User: The target is a contact-dependent growth inhibition system immunity protein from Priestia, and the binder is an antibody Fv. How does the starting design sit?

Target: MSNQEMKLLRKQFKILNSFLGGIFHQDIESPESTWEEFIDEAIKDDMLILIQEIERFLETELSYQEKEEFIEENCFIYFPAINITPLKWLKQVQDELKRAVDLG

Starting design: VH: EVQLVQSGAEVKKPGSSVKVSCKASGGTFRRLTFSWVRQAPGQGLEWMGVIFLFNDYIDYAQKFQGRVTITADESTSTAYMELSSLRSEDTAVYYCARPDHKGGRNSIYYWGQGTLVTVSS VL: NFMLTQPHSVSESPGKTVTISCTRSSGDIGRSKVQWYQQRPGSAPTTVIYRNNERPSGVPDRFSGSIDSSSNSASLTISGLKTEDEADYYCQSYERITLRHVFGGGTKLTVL

Predicted starting complex, target first:
Amino acid sequence: MSNQEMKLLRKQFKILNSFLGGIFHQDIESPESTWEEFIDEAIKDDMLILIQEIERFLETELSYQEKEEFIEENCFIYFPAINITPLKWLKQVQDELKRAVDLG
Amino acid sequence: EVQLVQSGAEVKKPGSSVKVSCKASGGTFRRLTFSWVRQAPGQGLEWMGVIFLFNDYIDYAQKFQGRVTITADESTSTAYMELSSLRSEDTAVYYCARPDHKGGRNSIYYWGQGTLVTVSS
Amino acid sequence: NFMLTQPHSVSESPGKTVTISCTRSSGDIGRSKVQWYQQRPGSAPTTVIYRNNERPSGVPDRFSGSIDSSSNSASLTISGLKTEDEADYYCQSYERITLRHVFGGGTKLTVL
């Protein structure tokens, strides 16, 4: 997708963009340990907001490749090294958020 | 080693704009996060906004929404904060700041030296 | 969107201990990290505590930070007070997802 389209998507999905780039930044030890720290410290209201943002993103009229590109371009995770696609990883993040909300 | 060097003091008239620069050294500029914070004479610290350069995430404090613009120039390793429609109450020292490498993007750790902006008629 | 409330001023004698409070108005203080800054007159702020209770290199161990969930507050404790500790002190926290930052109003510490 173009640089202009990416900028528009970053604004449209501002909460998801801040989660991807703010939490999974370039100085993280690993995606797994970063996620463990995030979820351990997360509060229910923030998790609900993020769940809704991810759902809205998954339902948007973007192609599979465009969704993958958005996730990959806005965080510092190298997905081949953790043997998962960007989109599958994000769906797992959402599922874990839902479970954490239900347990709390 | 992180260093943040800001532009010099400015005197401005009401209704004008000011653009403060913050030149960063140490590390890759694209990886940097910048917050802008101001302090009016005799007052406390007031957060203005943040930029993540990597993914162009920008957010502003509600008080400044519509008057503040935070930008960056990768070729000069410099972040900018522009405040428009200046009033006398905008007289303050303006700081750029950023997190440490390990404290996470949610902290302010390193501070620039500050830039005094005086708004007077 | 929350506020952080600090006492306007505190004072104490050299060698004694002072505690500066920082109370969060809404949302759980324990879910975000709290930073503390020291600012001497005419100078930029410097970090004395980050991530609730960690000290940057070069900050004396007489500076400590803590969190009290029951009062929804953070505290900066300075033991063995020295005249050089006379400064303004600010707490800071943030919204985890939007990354909006909030500063406390500041506390003037006088060492008599």

Reply: Heavy-chain CDR-H2 lies against target Arg10, Lys14, Asn17, Ser18 and Asn74 to Phe76. Basic light-chain residues pair with target Glu37 and Glu41, while light-chain Ile97 rests against target Ile15 and Phe38. Numbering runs sequentially along each chain. Every structure and outcome here is predicted, with no binding measurements involved.

User: What do heavy-chain Arg31→Leu and Phe52→Val do together?

Reply: Arg31 rests against target Gln26, and Phe52 grazes target Gly22. The design ranks far worse than the start. It has no reliable pose, and neither substitution can be singled out.

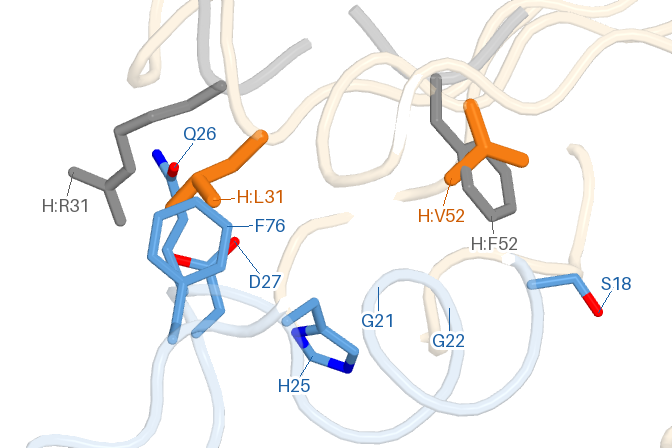
Heavy-chain Arg31→Leu and Phe52→Val overlaid on the earlier pose, with old side chains gray, new ones orange and target residues, including Gly22 and Gln26, blue. Each close-up shows one of several predicted models, with close polar atoms joined by dashes; the discussion ignores those that don't recur across predictions.

User: And heavy-chain Tyr57→Lys?

Reply: Tyr57 lies against target Lys14 and Ser18. Predicted affinity falls sharply, leaving the binding geometry uncertain. Losing the ring's packing probably hurts, and a positive charge beside target Lys14 may add repulsion.

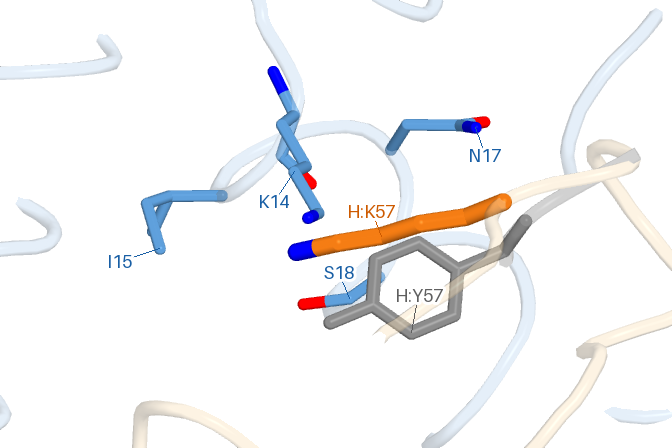
Heavy-chain Tyr57→Lys overlaid on the earlier pose, near target Lys14 and Ser18.

User: What about heavy-chain Phe52→Leu?

Reply: Phe52 only brushes target Gly22. This design comes out ahead in the prediction and becomes the running best. Leu52 skims target Gly21 and Gly22, while heavy-chain Arg105 leaves target His25 and shifts its hydrogen bond from the backbone of target Gly21 to that of Ser18. Leucine may fit more comfortably, though such light contacts explain little.

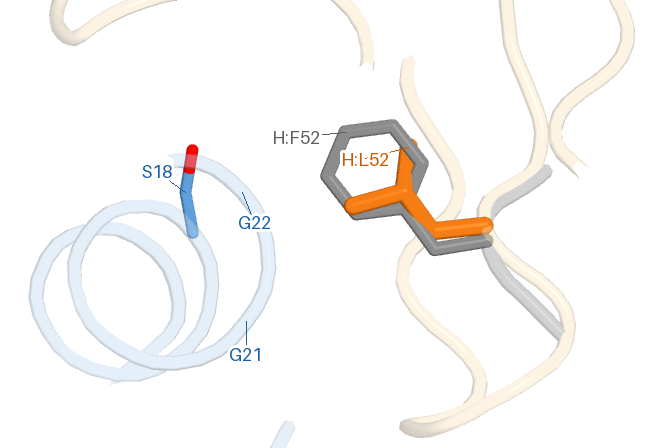
Heavy-chain Phe52→Leu beside target Ser18, Gly21 and Gly22.

User: How does heavy-chain Phe54→Tyr with light-chain Ile97→Ser fare?

Reply: Phe54 covers target Asn74, Cys75 and Phe76. Ile97 contacts target Ile15, Phe38 and Asp46, and its backbone bonds to Ser18. The design is far less likely to bind, by the model, and finds no dependable pose. Either added hydroxyl could be costly to bury, and serine also gives up nonpolar bulk.

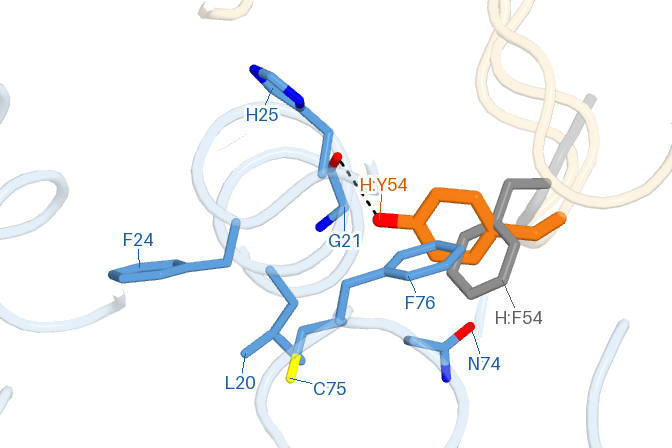
Heavy-chain Phe54→Tyr near target Asn74, Cys75 and Phe76.

User: And heavy-chain Tyr57→Ala with light-chain Leu99→Asn?

Reply: Tyr57 sits against target Lys14 and Ser18, the latter just within reach of Leu99. The pair ranks far worse than the running best, with no trustworthy placement. That fits a need for the tyrosine ring, although the light-chain substitution may contribute.

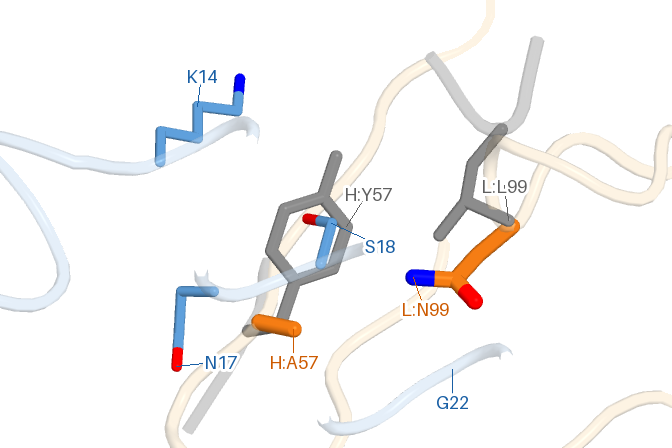
Heavy-chain Tyr57→Ala and light-chain Leu99→Asn near target Lys14 and Ser18.

User: What happens with light-chain Arg51→Ile?

Reply: Arg51 forms a salt bridge with target Glu37. The modelled interaction gets weaker. Ile51 makes no lasting contact, and a new hydrogen bond from light-chain Arg31 to the backbone of target Asp40 apparently cannot replace the charge pair.

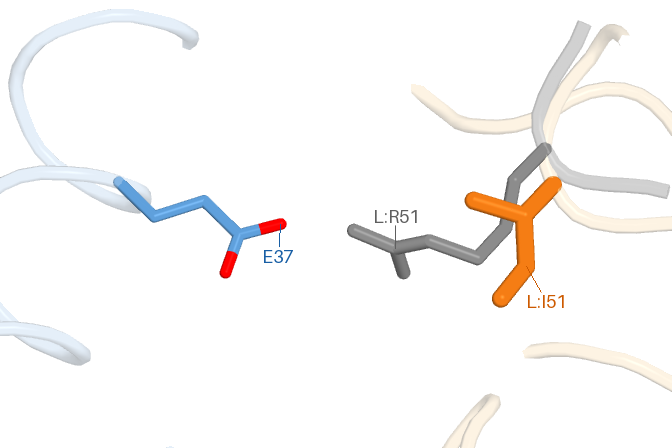
Light-chain Arg51→Ile near target Glu37.

User: And light-chain Glu95→Arg?

Reply: Glu95 has no stable contact with the target. Predicted affinity rises sharply, and Arg95 joins heavy-chain Leu52 in the running best. It lies against target Asp46 and forms a salt bridge with it. Elsewhere, heavy-chain Arg31 reaches target Phe76, heavy-chain Arg105 trades target Ser18 for His25, and light-chain Ile97 loses target Phe38. Both the new bridge and the removal of a negative charge near an acidic surface plausibly help.

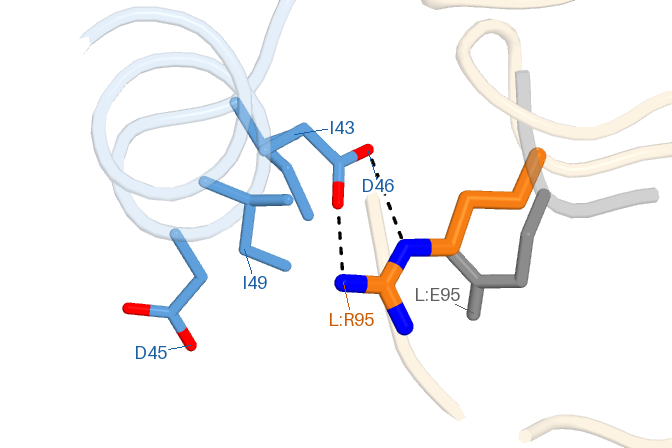
Light-chain Glu95→Arg with target Ile43, Asp45, Asp46 and Ile49.

User: What about heavy-chain Asn55→Tyr with light-chain Ile97→Arg?

Reply: Asn55 hydrogen-bonds to target Arg10 and Asn17, and Ile97 now leans on target Asp46. The design comes out far behind in the prediction, its pose unresolved. Tyrosine may disrupt the hydrogen bonds, or arginine may suit its partly nonpolar surroundings poorly.

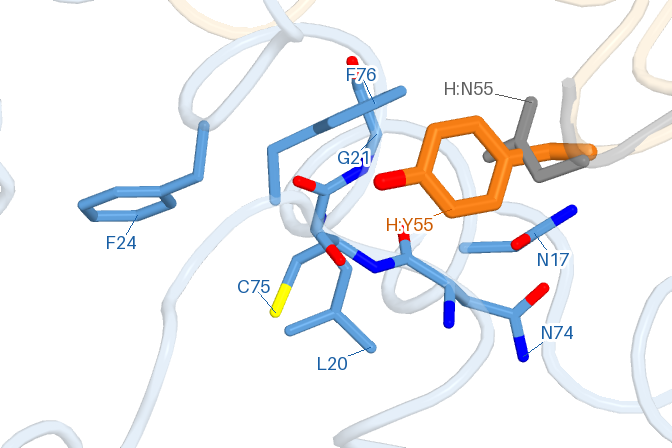
Heavy-chain Asn55→Tyr overlaid on the earlier pose, near target Asn17 and Asn74.

User: How about light-chain Lys33→Tyr?

Reply: Lys33 makes a salt bridge with target Glu41. The design ranks worse. Tyr33 merely grazes target Glu37, and other contacts go too, including the bridge from heavy-chain Arg105 to target Asp27. This acidic patch seems to prefer a positive partner.

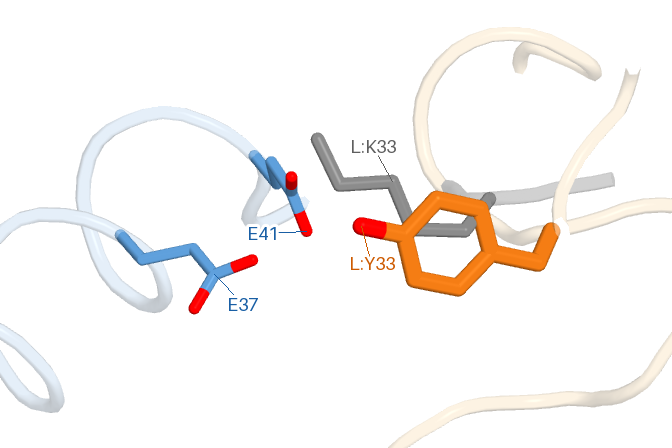
Light-chain Lys33→Tyr beside target Glu37 and Glu41.

User: And heavy-chain Arg105→Pro with light-chain Arg95→His?

Reply: Arg105 touches target Gly22, hydrogen-bonds to His25 and Gln26, and pairs with Asp27. Arg95 pairs with target Asp46. Predicted affinity is about level, so the running best keeps both arginines. Pro105 still contacts target Gly22 and His25, His95 has no steady partner, and light-chain Ile97 regains target Phe38. The contacts do not explain why losing these bridges costs so little. Perhaps removing Glu95 matters more than adding arginine, or the substitutions offset each other.

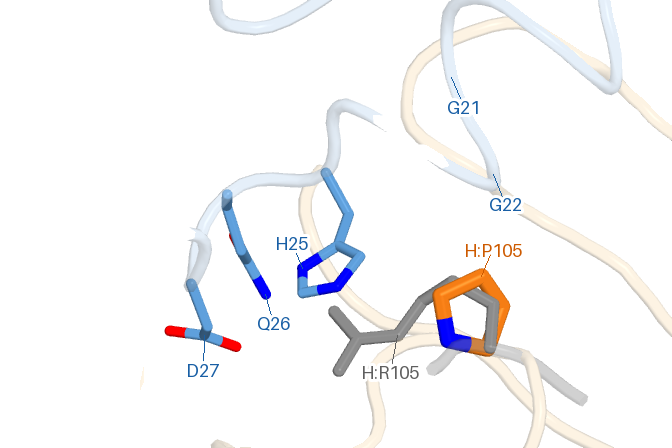
Heavy-chain Arg105→Pro near target Gly22, His25, Gln26 and Asp27.

User: What do heavy-chain Arg31→Thr and light-chain Lys33→Ala do?

Reply: Arg31 touches target Gln26 and Phe76, with a backbone hydrogen bond to the former, and Lys33 pairs with target Glu41. The modelled interaction gets weaker. Thr31 retains only the packing against Gln26, and Ala33 has no regular contact. The lost lysine charge is again a plausible cause, though it is not isolated here.

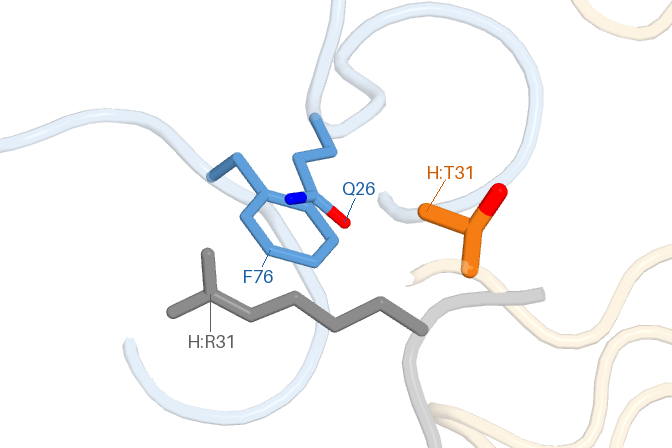
Heavy-chain Arg31→Thr near target Gln26 and Phe76.

User: And heavy-chain Asn55→Leu with light-chain Lys33→Ala?

Reply: Asn55 bonds to target Arg10 and Asn17, while Lys33 bridges to target Glu41. Predicted affinity falls steeply, and no convincing pose emerges. The previous design keeps its pose with Ala33, so suspicion falls on Leu55, which lacks the amide that bonds to target Asn17.

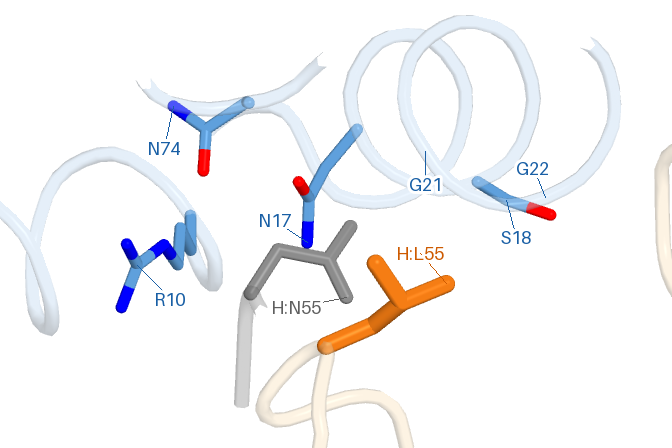
Heavy-chain Asn55→Leu near target Arg10, Asn17 and Asn74.

User: What about heavy-chain Pro99→Ile with light-chain His101→Thr?

Reply: Neither original residue touches the target consistently. The design ranks better, and both substitutions enter the running best. The new residues make no steady contact either, but heavy-chain His101 takes over from heavy-chain Arg105 against target His25, and light-chain Ile97 meets target Phe38 again. The effect may be indirect, through loop shape, and cannot be assigned to either substitution.

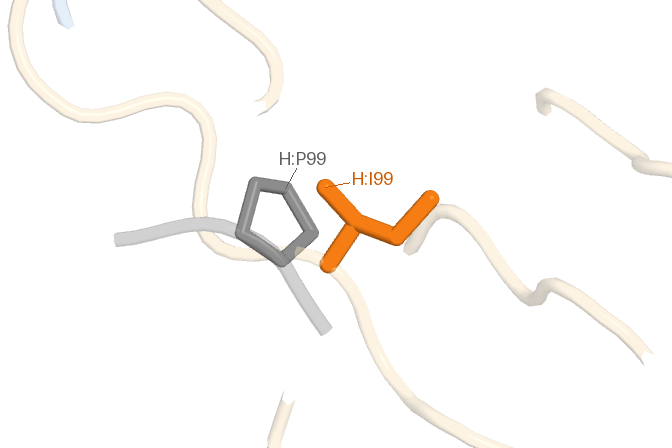
Heavy-chain Pro99→Ile, with no target residue near enough to show.

User: And heavy-chain Asp100→Glu?

Reply: Asp100 sits near the like-charged target Asp27. The ranking is essentially unchanged, so Asp100 stays. Glu100 holds no stable contact, and keeping the negative charge may be why little changes.

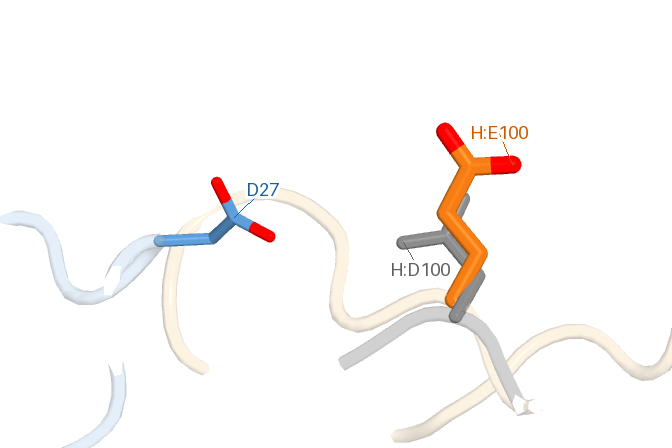
Heavy-chain Asp100→Glu near target Asp27.

User: How do heavy-chain Arg30→Glu and Phe54→Trp fare?

Reply: Arg30 is close to the like-charged target Arg10, and Phe54 covers target Glu73 to Phe76. The design is much less likely to bind, by the model. Glu30 finds no lasting partner, Trp54 exchanges target Glu73 for Gly21, and heavy-chain Asn55 loses target Asn74. The larger ring may unsettle the loop, but these modest shifts hardly explain the drop, and Glu30 may share responsibility.

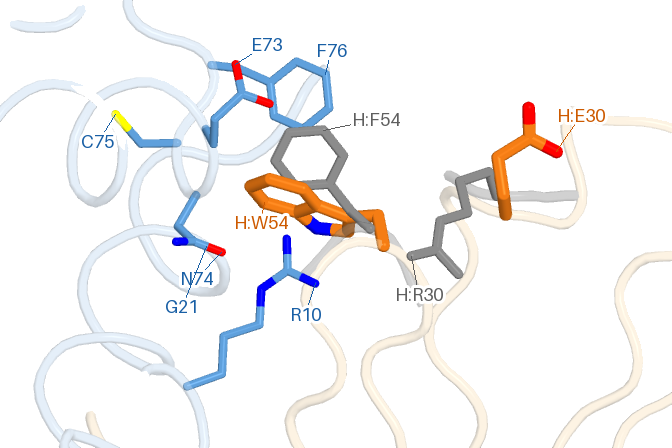
Heavy-chain Arg30→Glu and Phe54→Trp with target Arg10, Gly21 and Glu73 to Phe76.

User: And light-chain Ile97→Leu with Leu99→Gly?

Reply: Ile97 contacts target Phe38, Asp46 and Ile49, and its backbone bonds to target Ser18, which Leu99 brushes. The modelled interaction gets stronger, and both substitutions are carried forward. Leu97 keeps that bond and nestles among target Ile15, Phe19, Asp46, Ile49 and Leu50. Gly99 has no steady contact, while heavy-chain Arg105 now hydrogen-bonds to target Ser18. Leucine may fill the nonpolar patch better, and glycine may make room for Arg105, but their shares are unknown.

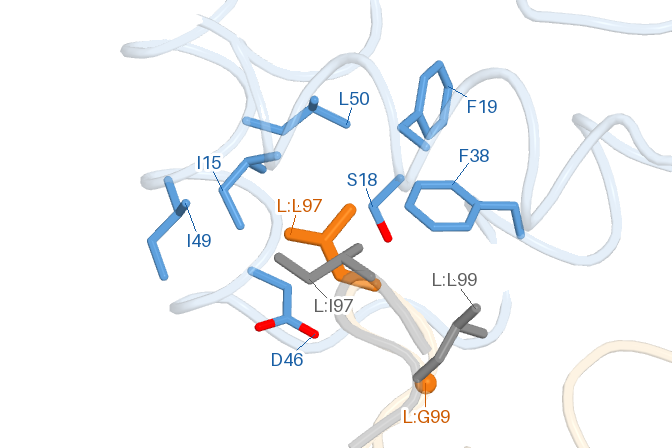
Light-chain Ile97→Leu and Leu99→Gly with target Ile15, Ser18, Phe19, Ile49 and Leu50.

User: Which design is best overall?

Reply: The one combining heavy-chain Phe52→Leu and Pro99→Ile with light-chain Glu95→Arg, Ile97→Leu, Leu99→Gly and His101→Thr. It ranks far better than the start, and its interface is predicted with confidence.

Best design: VH: EVQLVQSGAEVKKPGSSVKVSCKASGGTFRRLTFSWVRQAPGQGLEWMGVILLFNDYIDYAQKFQGRVTITADESTSTAYMELSSLRSEDTAVYYCARIDHKGGRNSIYYWGQGTLVTVSS VL: NFMLTQPHSVSESPGKTVTISCTRSSGDIGRSKVQWYQQRPGSAPTTVIYRNNERPSGVPDRFSGSIDSSSNSASLTISGLKTEDEADYYCQSYRRLTGRTVFGGGTKLTVL

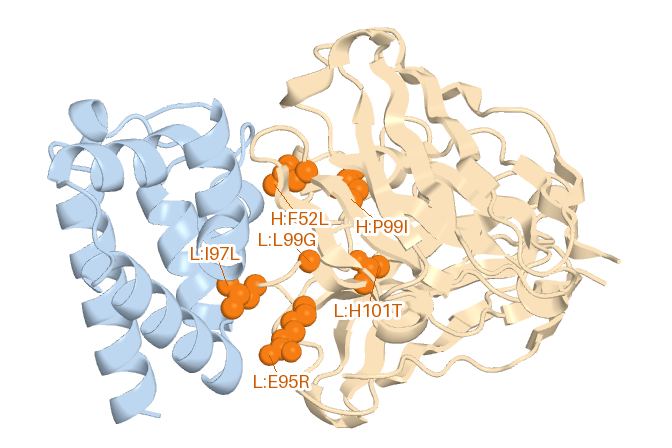
The whole final complex, with the target pale blue, the binder pale orange and side chains that differ from the start as orange spheres.

User: So what does this target want from a binder?

Reply: On the heavy-chain side, the predictions favor keeping the core of CDR-H2: Phe54 against target Asn74 to Phe76, the Asn55 amide on target Asn17, and the Tyr57 ring over target Lys14 and Ser18. Leucine is preferred to phenylalanine at position 52. Heavy-chain Asp56 and Asp59 pair with target Arg10 and Lys14, though neither is varied.

On the light-chain side, they favor positive residues facing the target's acids: Lys33, Arg51 and the unvaried Arg96 toward target Glu37 and Glu41, and Arg95 toward target Asp46. Position 97 suits a nonpolar side chain, best as leucine accompanied by Gly99. Away from direct contact, they favor heavy-chain Ile99 together with light-chain Thr101.

The predictions argue against glutamate at light-chain 95, removing the charge at light-chain 33 or 51, and losing the ring at heavy-chain 57. Enlarging heavy-chain Phe54, replacing heavy-chain Asn55 and making light-chain 97 polar also look risky, though that evidence comes only from paired substitutions.